# Fitting a nanobody around a phenylalanine on a PTS subunit IIB

A helical phenylalanine, flanked by an aspartate and an arginine, marks this site on PTS sugar transporter subunit IIB from Intestinibaculum porci. The binder was a 122-residue nanobody. All structures and outcomes here came from computation, and none was measured in an experiment.

Target sequence: MIKIMLCCGAGMSSSLLVTKMQQAASDMNEDVEIWANPISEVVEHPEVDVILLGPQIQYAQKSTQKIVGKDIPVINIDFRSYGRMDGASVLKAALKAYRTIHE

Starting nanobody: QVQLQESGGGLVQAGDSLRLSCTTSGSDIADYEMGWFRQAPGEEREFGASIDWGGNTYYADSVKGRFTISRDNAKNTVYLQMNSLKAEDTAVYYCAAQEEESPDSPTITNYWGQGTQVTVSS

Structure prediction before any mutation:
């Protein structure tokens, strides 16, 4: 089970994108756990396999990557996928990042 | 390398329209996905709209139907037409350019303008 944490700020946009990603995972038969947290809580989730940053907090990518280490990819979500709530594209990017490091 | 300059902000009344412009220099905007974000006082910067290099547009639910993003690649300019403005649209509006992901760069890079203030009175 690949554990994916989304950080894109507070509110309904994060919840909807998580729901869309969960739907896509079911459709793709991917064994994943997906949730959202504020970026400030990243150290409280050492179990995470991939961290996704919304476009509005891209500035935190380098510092977050240093905090979590090289085995947990921290990637930015592109404008198009974020604006469309394209859960499938976001999920595929997360899985690609994880598998690139662990294969 | 790419530099972005917003213009067209100002003070308007609820129900009014306003058009923002973002002019780029240092690069051809045809190579970028362009977007508008906004930040209300005390809030996080939020997505508003984007337009890809093929002209496909994407909107946040809070602005869908009221805002229209467009691009004029010949002028290196992106526009945001804002109609039926509401007090909650009051924010600093930022233009952004997103570099296309490449095989050699797994992390997407965004460039930001300095922002333009839009204030909507009741």
């Amino acid at each position: 089970m690949i554990k994916i944490m989304l950080c894109c700020g507070a509110g309904m946009s994060s919840s909807l994108l998580v729901t869309k990603m969960q739907q896509a995972a079911s459709d793709m038969n991917e064994d994943v756990e997906i949730w959202a947290n504020p970026i400030s809580e990243v150290v409280e989730h050492p179990e995470v396999d991939v961290i996704l940053l919304g476009p509005q907090i891209q500035y935190a990518q380098k510092s977050t990557q240093k905090i979590v280490g090289k085995d947990i990819p921290v990637i930015n979500i592109d404008f198009r996928s974020y604006g469309r709530m394209d859960g499938a594209s976001v999920l595929k990017a997360a899985l690609k990042a994880y598998r690139t490091i662990h294969e | 390398q790419v530099q972005l300059q917003e213009s067209g902000g100002g003070l308007v009344q609820a129900g009014d329209s306003l058009r923002l412009s973002c002019t780029t220099s240092g690069s051809d905007i045809a190579d970028y996905e362009m977007g508008w974000f906004r930040q209300a006082p005390g809030e996080e910067r939020e997505f508003g709209a984007s337009i890809d290099w093929g002209g496909n547009t994407y909107y946040a639910d809070s602005v869908k139907g009221r805002f229209t993003i467009s691009r004029d690649n010949a002028k290196n300019t992106v526009y945001l037409q804002m109609n039926s403005l509401k007090a909650e649209d009051t924010a600093v509006y930022y233009c952004a350019a997103q570099e296309e992901e490449s095989p050699d760069s797994p992390t997407i890079t965004n460039y930001w303008g300095q922002g333009t203030q839009v204030t909507v009175s009741s």

Numbering runs sequentially along each chain rather than following an antibody scheme. Mutated positions always belong to the binder. At the start, binder E33, F37, S50, A96 and Q98 surrounded target F79, and binder D52 formed a salt bridge with target R80. Each design was made from the running best and compared with it.

## G35->T/N110->L

G35 in CDR1 grazed target F79, while N110 in CDR3 hydrogen-bonded to target Q58 through both backbone and side chain. Predicted binding was reduced. No reliable pose emerged, so the cost of adding bulk could not be separated from that of losing the amide.

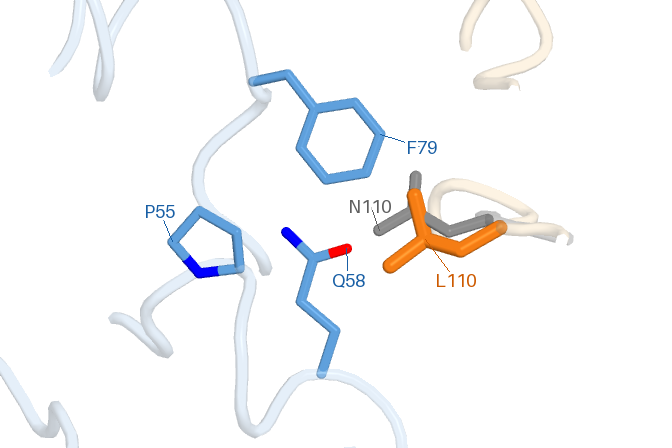
N110->L near target P55, Q58 and F79, with the old side chain gray, the new one orange and target residues blue. Dashes in these pictures mark polar contacts in a single prediction; the text follows the consensus of the predictions, so the two can differ.

## G35->R/Y59->R

G35 lay at the edge of target F79, and Y59 in CDR2 had no lasting contact. The modelled interaction got weaker, and the binder's placement was uncertain. A long, charged arginine may not fit where glycine sat, although either mutation could have been responsible.

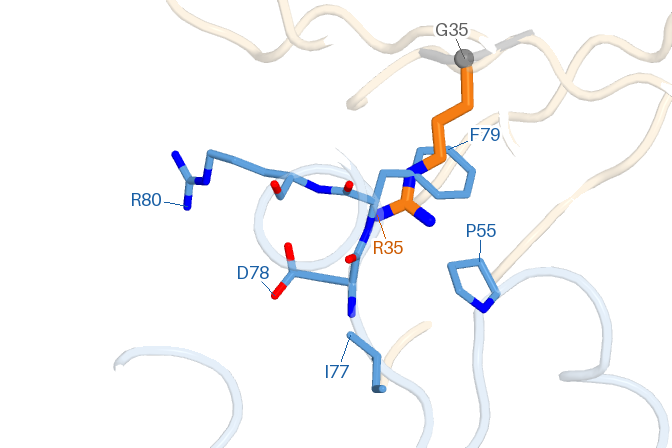
G35->R laid onto the earlier pose, near target P55 and I77 to R80.

## E33->Y/N110->S

E33 in CDR1 rested against target F79 and R80, close to the like charge of target D78; N110 held target Q58. The pair was predicted to be deleterious. Without a trustworthy pose the cause stayed open, but any relief of charge repulsion was apparently not enough.

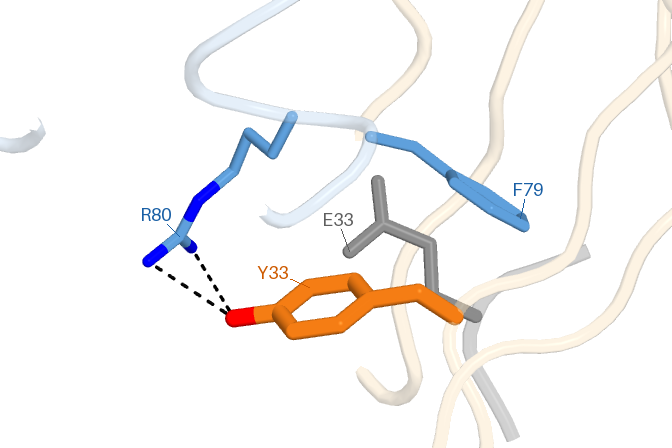
E33->Y beside target F79 and R80.

## I108->E/N110->R

I108 in CDR3 leaned on target D78 and made a backbone hydrogen bond to target N76, while N110 engaged target Q58. These mutations were predicted to destabilize the complex, which could not be modelled with confidence. Glutamate may have been repelled by D78, and arginine may have been too long to replace the asparagine.

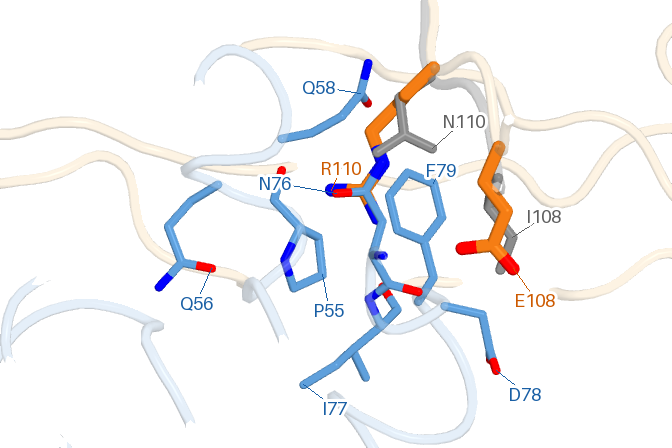
I108->E/N110->R laid onto the earlier pose, near target Q58, N76 and D78.

## Y58->A/I108->V

Y58 in CDR2 lay against target R80 and R84, and I108 touched target N76 and D78. Predicted binding improved, making this the running best. Binder A58 touched only R84, V108 kept the backbone bond and nestled against both N76 and D78, and binder P106 reached target A97. Smaller side chains may have let the binder settle closer, though neither mutation was tested alone.

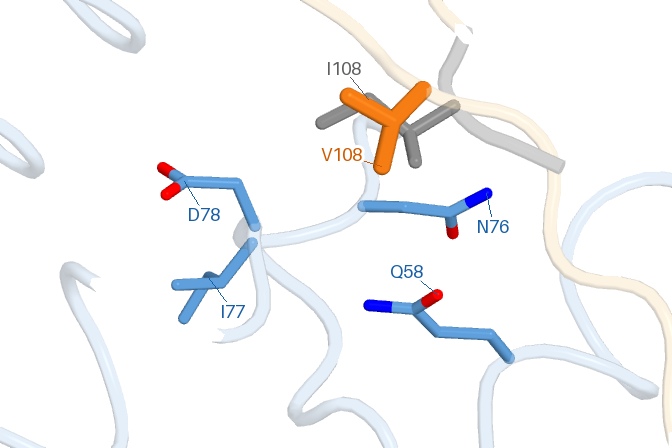
I108->V among target Q58, N76, I77 and D78.

## D28->T/A96->I

D28 in CDR1 had no regular partner, whereas A96 in CDR3 touched target F79. The modelled interaction got much stronger, and both mutations were carried forward.

T28 stayed out of contact and I96 sat against F79. Binder F37 gained contact with target Y82, the backbone of binder R45 bonded to target Q56, and binder Q98 bonded to target D78, while binder N110 left F79. Isoleucine plausibly filled space beside the aromatic ring, but a contribution from T28 could not be excluded.

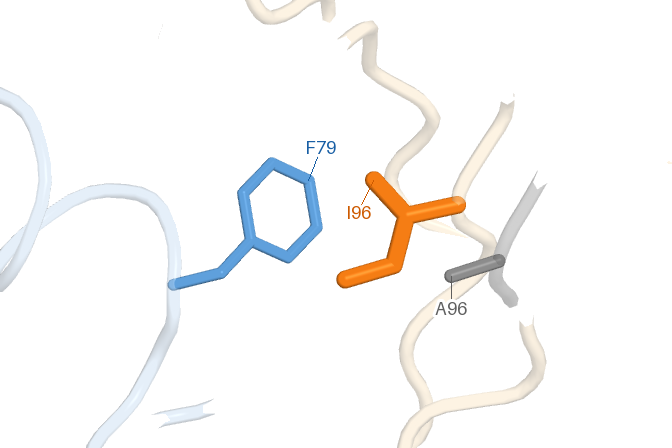
A96->I beside target F79.

## G35->R/T109->A

G35 and T109 only brushed target F79 and Q58, respectively. The modelled interface deteriorated sharply, leaving no credible pose. Every design that enlarged position 35 had fared badly, suggesting little room there, although each carried a second mutation.

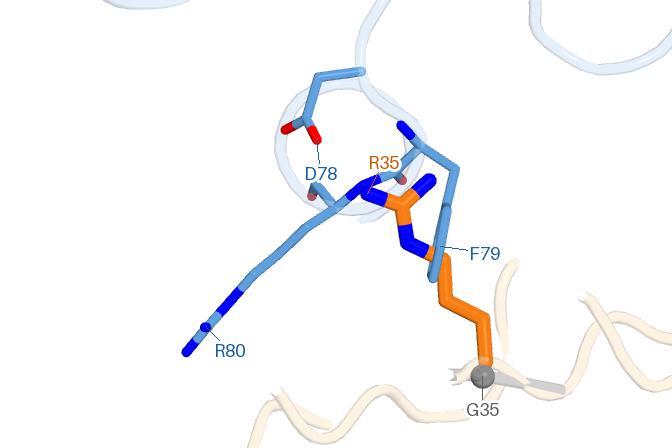
G35->R laid onto the earlier pose, near target D78, F79 and R80.

## E100->Y

Binder E100 in CDR3 made no consistent contact. Predicted binding was essentially unchanged, so the mutation was not kept. The tyrosine skimmed target D78, the backbone of binder T57 bonded to target R80, and binder P106 lost target I75. The ring probably buried too little surface to matter.

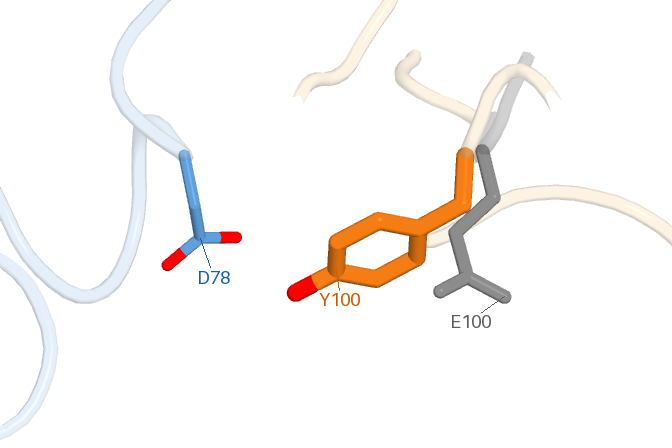
E100->Y near target D78.

## T107->V/N110->L

T107 in CDR3 touched target I75 and hydrogen-bonded to the backbone of target N76; N110 bonded to target Q58. Predicted binding fell steeply. V107 contacted target Q61 instead, while L110 lay against target P55, Q58 and F79 but kept only its backbone bond. Nonpolar contact apparently could not repay the loss of side-chain hydrogen bonds at the two positions.

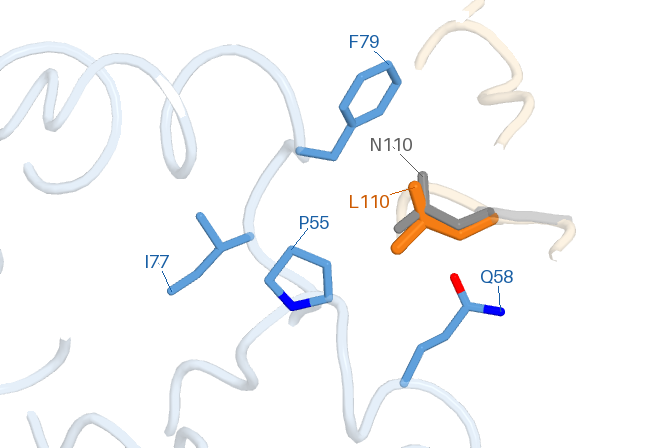
N110->L among target P55, Q58, I77 and F79.

## S50->E/S105->H

S50 in CDR2 adjoined target F79, and S105 in CDR3 just reached target K96. The modelled interaction weakened. E50 touched target F79 and R80 and formed a salt bridge with target R84, but H105 found no partner. Binder F47 lost F79, and binder P106 lost target I75. The long glutamate may have disturbed its neighbours, or the histidine may have shifted CDR3.

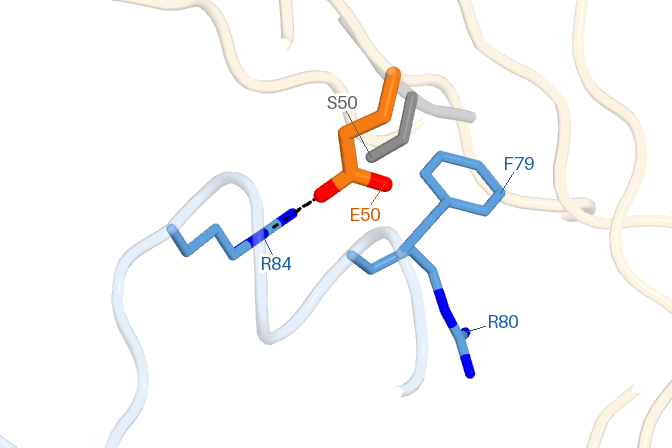
S50->E beside target F79, R80 and R84.

## D104->E

D104 in CDR3 made glancing contact with target K96. The mutation was predicted to be neutral and was not retained. E104 bonded to K96 through its backbone, which needs no particular side chain, so the extra length seemed to offer little.

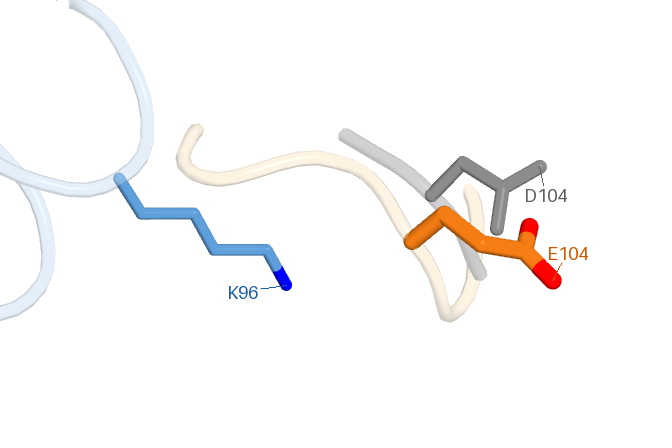
D104->E near target K96.

## N110->T

N110 rested against target Q58 and made backbone and side-chain hydrogen bonds to it. This single mutation was predicted to destabilize the complex. Threonine preserved both bonds but lost the snug contact, and binder P106 slipped from target I75. Asparagine's shape therefore seemed to matter along with its polarity.

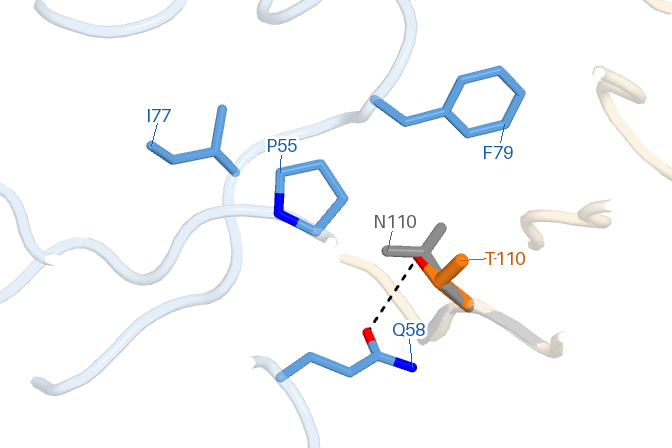
N110->T near target P55, Q58, I77 and F79.

## T107->N

T107 lay against target I75 and bonded to the backbone of target N76. The modelled interface improved, and this design became the running best. N107 kept both interactions and added a hydrogen bond to the N76 side chain. An amide can both donate and accept hydrogen bonds, which probably suited this exposed target strand.

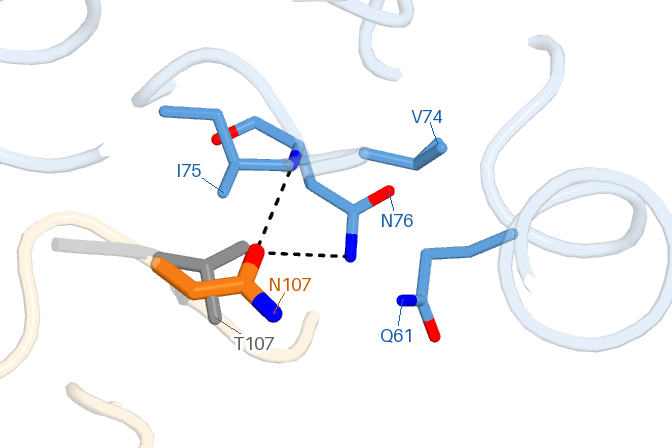
T107->N beside target Q61, V74, I75 and N76.

## N56->L

Binder N56 in CDR2 lightly touched target R80. Predicted binding stayed about level, and the running best stood. Leucine lay along R80 and bonded to it through the backbone; these contacts did not explain the lack of gain.

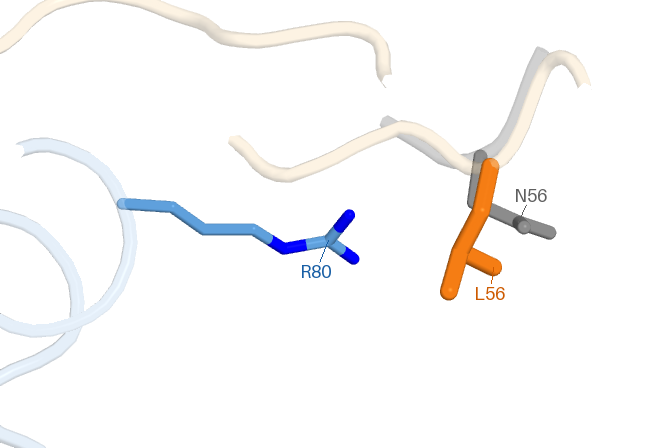
N56->L beside target R80.

## A58->Y/P106->G

Binder A58 touched target R84, and P106 in CDR3 sat on a target helix at A93, K96 and A97. The pair was predicted to be neutral and was set aside. The restored tyrosine still touched R84, while glycine only skimmed the target. The backbone bond of binder D104 moved from target K96 to T100, binder V108 touched target D78, and binder W112 bonded to the backbone of target P55. These adjustments may have offset the lost proline contacts.

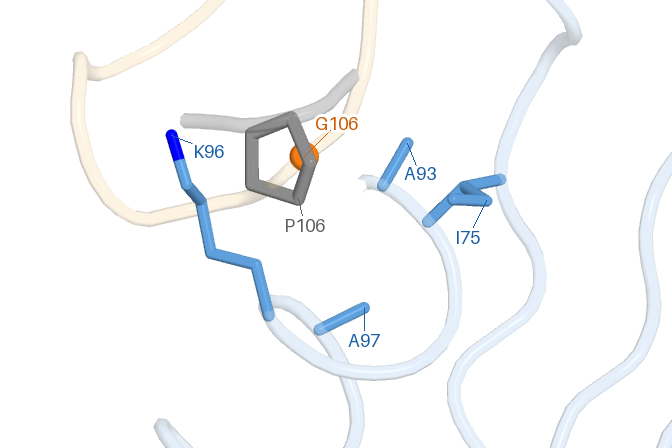
P106->G near target I75, A93, K96 and A97.

## S105->P/N110->T

S105 had no stable contact in the running best, while N110 still held target Q58. Predicted binding was reduced. P105 reached target I75, A97 and T100, but T110 retained only a side-chain bond to Q58. Binder E44, D104 and P106 lost their contacts with target G9, K96 and A93, respectively. Threonine had already been unfavorable alone, so it probably contributed.

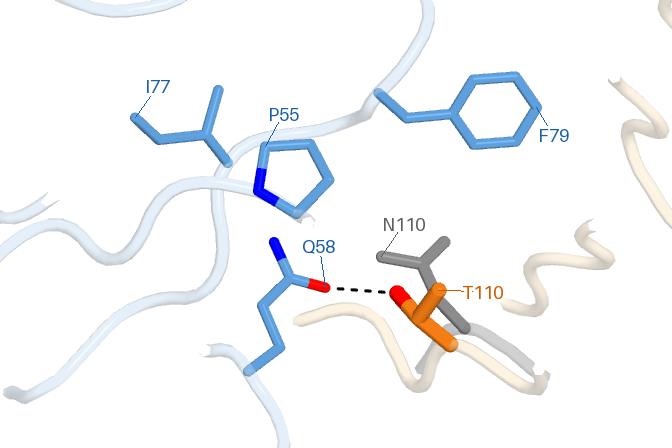
N110->T near target P55, Q58, I77 and F79.

## S50->D

S50 touched target F79 and R80. The modelled interaction was about as strong as before, so serine stayed. Aspartate formed salt bridges with target R80 and R84, while binder E33 drew away from target D78 and F79. The cost of stripping water from a carboxylate may have cancelled the attraction.

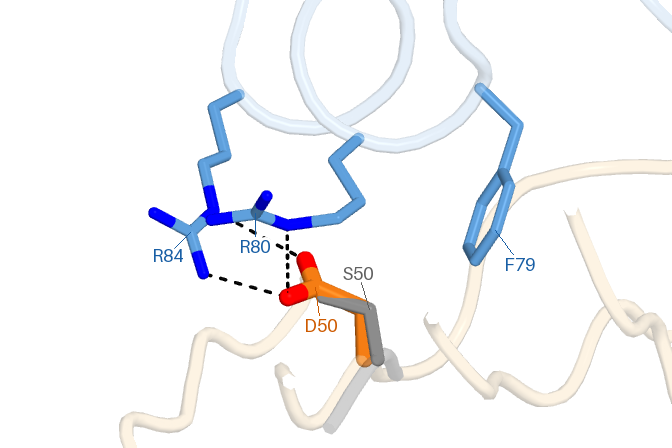
S50->D beside target F79, R80 and R84.

## S105->P

S105 lacked a persistent target partner. On its own, the proline was predicted to be deleterious. It touched target A97 and T100, and binder D104 bonded to T100, but the bonds from binder D104 to target K96 and from binder N107 to the target N76 side chain disappeared. The rigid ring probably pulled the loop out of its preferred shape.

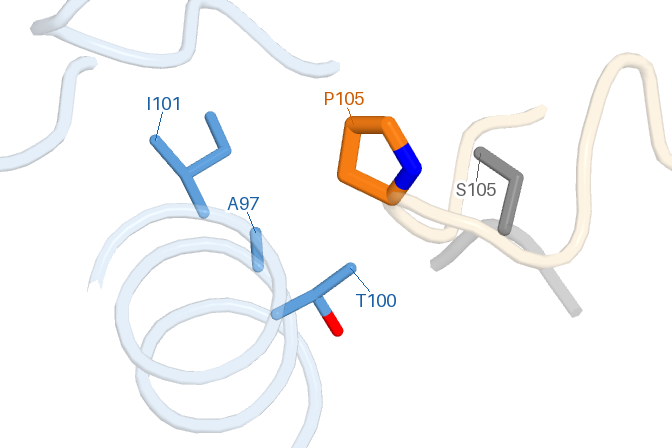
S105->P near target A97, T100 and I101, with the old binder laid onto the new pose.

## G54->D/P106->G

G54 in CDR2 stood clear of the target, and P106 rested on target A93, K96 and A97. Predicted binding was effectively unchanged, and neither mutation was kept. D54 found no partner, and G106 made only faint contacts. Binder D104 again traded target K96 for T100, binder V108 gained target D78, and binder N110 sat less closely against target Q58. The loop seemed able to compensate for losing its proline.

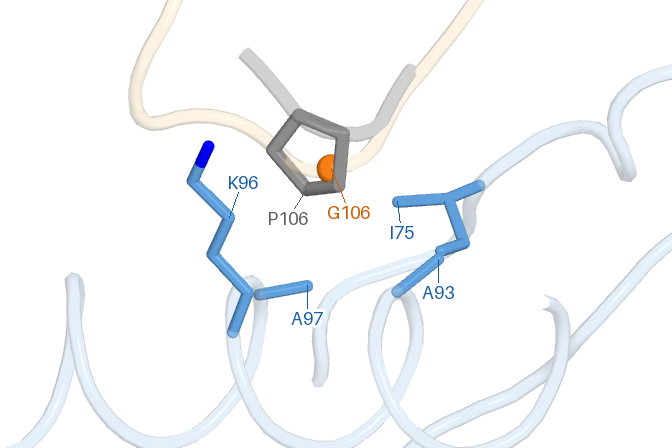
P106->G near target I75, A93, K96 and A97.

## The resulting nanobody

The best design carried D28->T/Y58->A/A96->I/T107->N/I108->V. Its predicted binding was much improved over the start, and its interface was modelled with confidence.

Final sequence: QVQLQESGGGLVQAGDSLRLSCTTSGSTIADYEMGWFRQAPGEEREFGASIDWGGNTAYADSVKGRFTISRDNAKNTVYLQMNSLKAEDTAVYYCIAQEEESPDSPNVTNYWGQGTQVTVSS

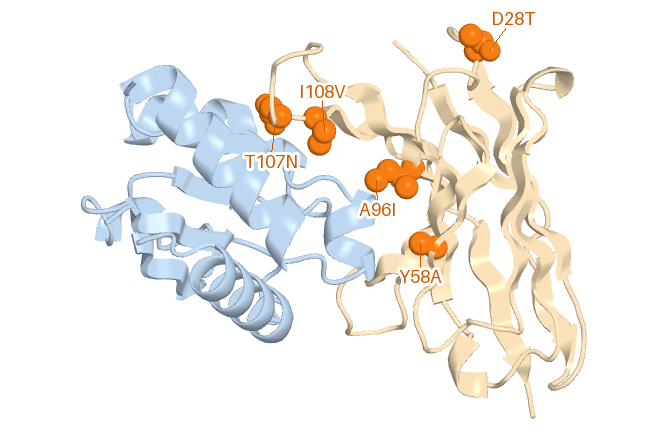
The whole final complex, with the target pale blue, the binder pale orange and side chains that differ from the start as orange spheres.

## What this target wants

The predictions favored close enclosure of target F79 by binder E33, F37, F47, S50, I96 and Q98. A branched hydrophobic residue at binder position 96 accompanied the largest predicted gain, though it was never isolated. Binder E33 and D52 supplied the acidic partners for target R80, and a further acid at position 50 brought no predicted benefit despite new salt bridges.

Along CDR3, the predictions favored asparagine at 107 to bond with target N76, a compact valine at 108 with its backbone bonded to the same residue, and asparagine at 110 to fit target Q58. Binder positions 56, 100 and 104 tolerated the substitutions tried, as did 54, 58 and 106 in paired mutations.

The predictions argued against proline at 105 and against replacing N110, even with threonine. Less directly, since these came only in pairs, they disfavored a larger residue in place of G35, valine at 107 and an acid at 108 beside target D78.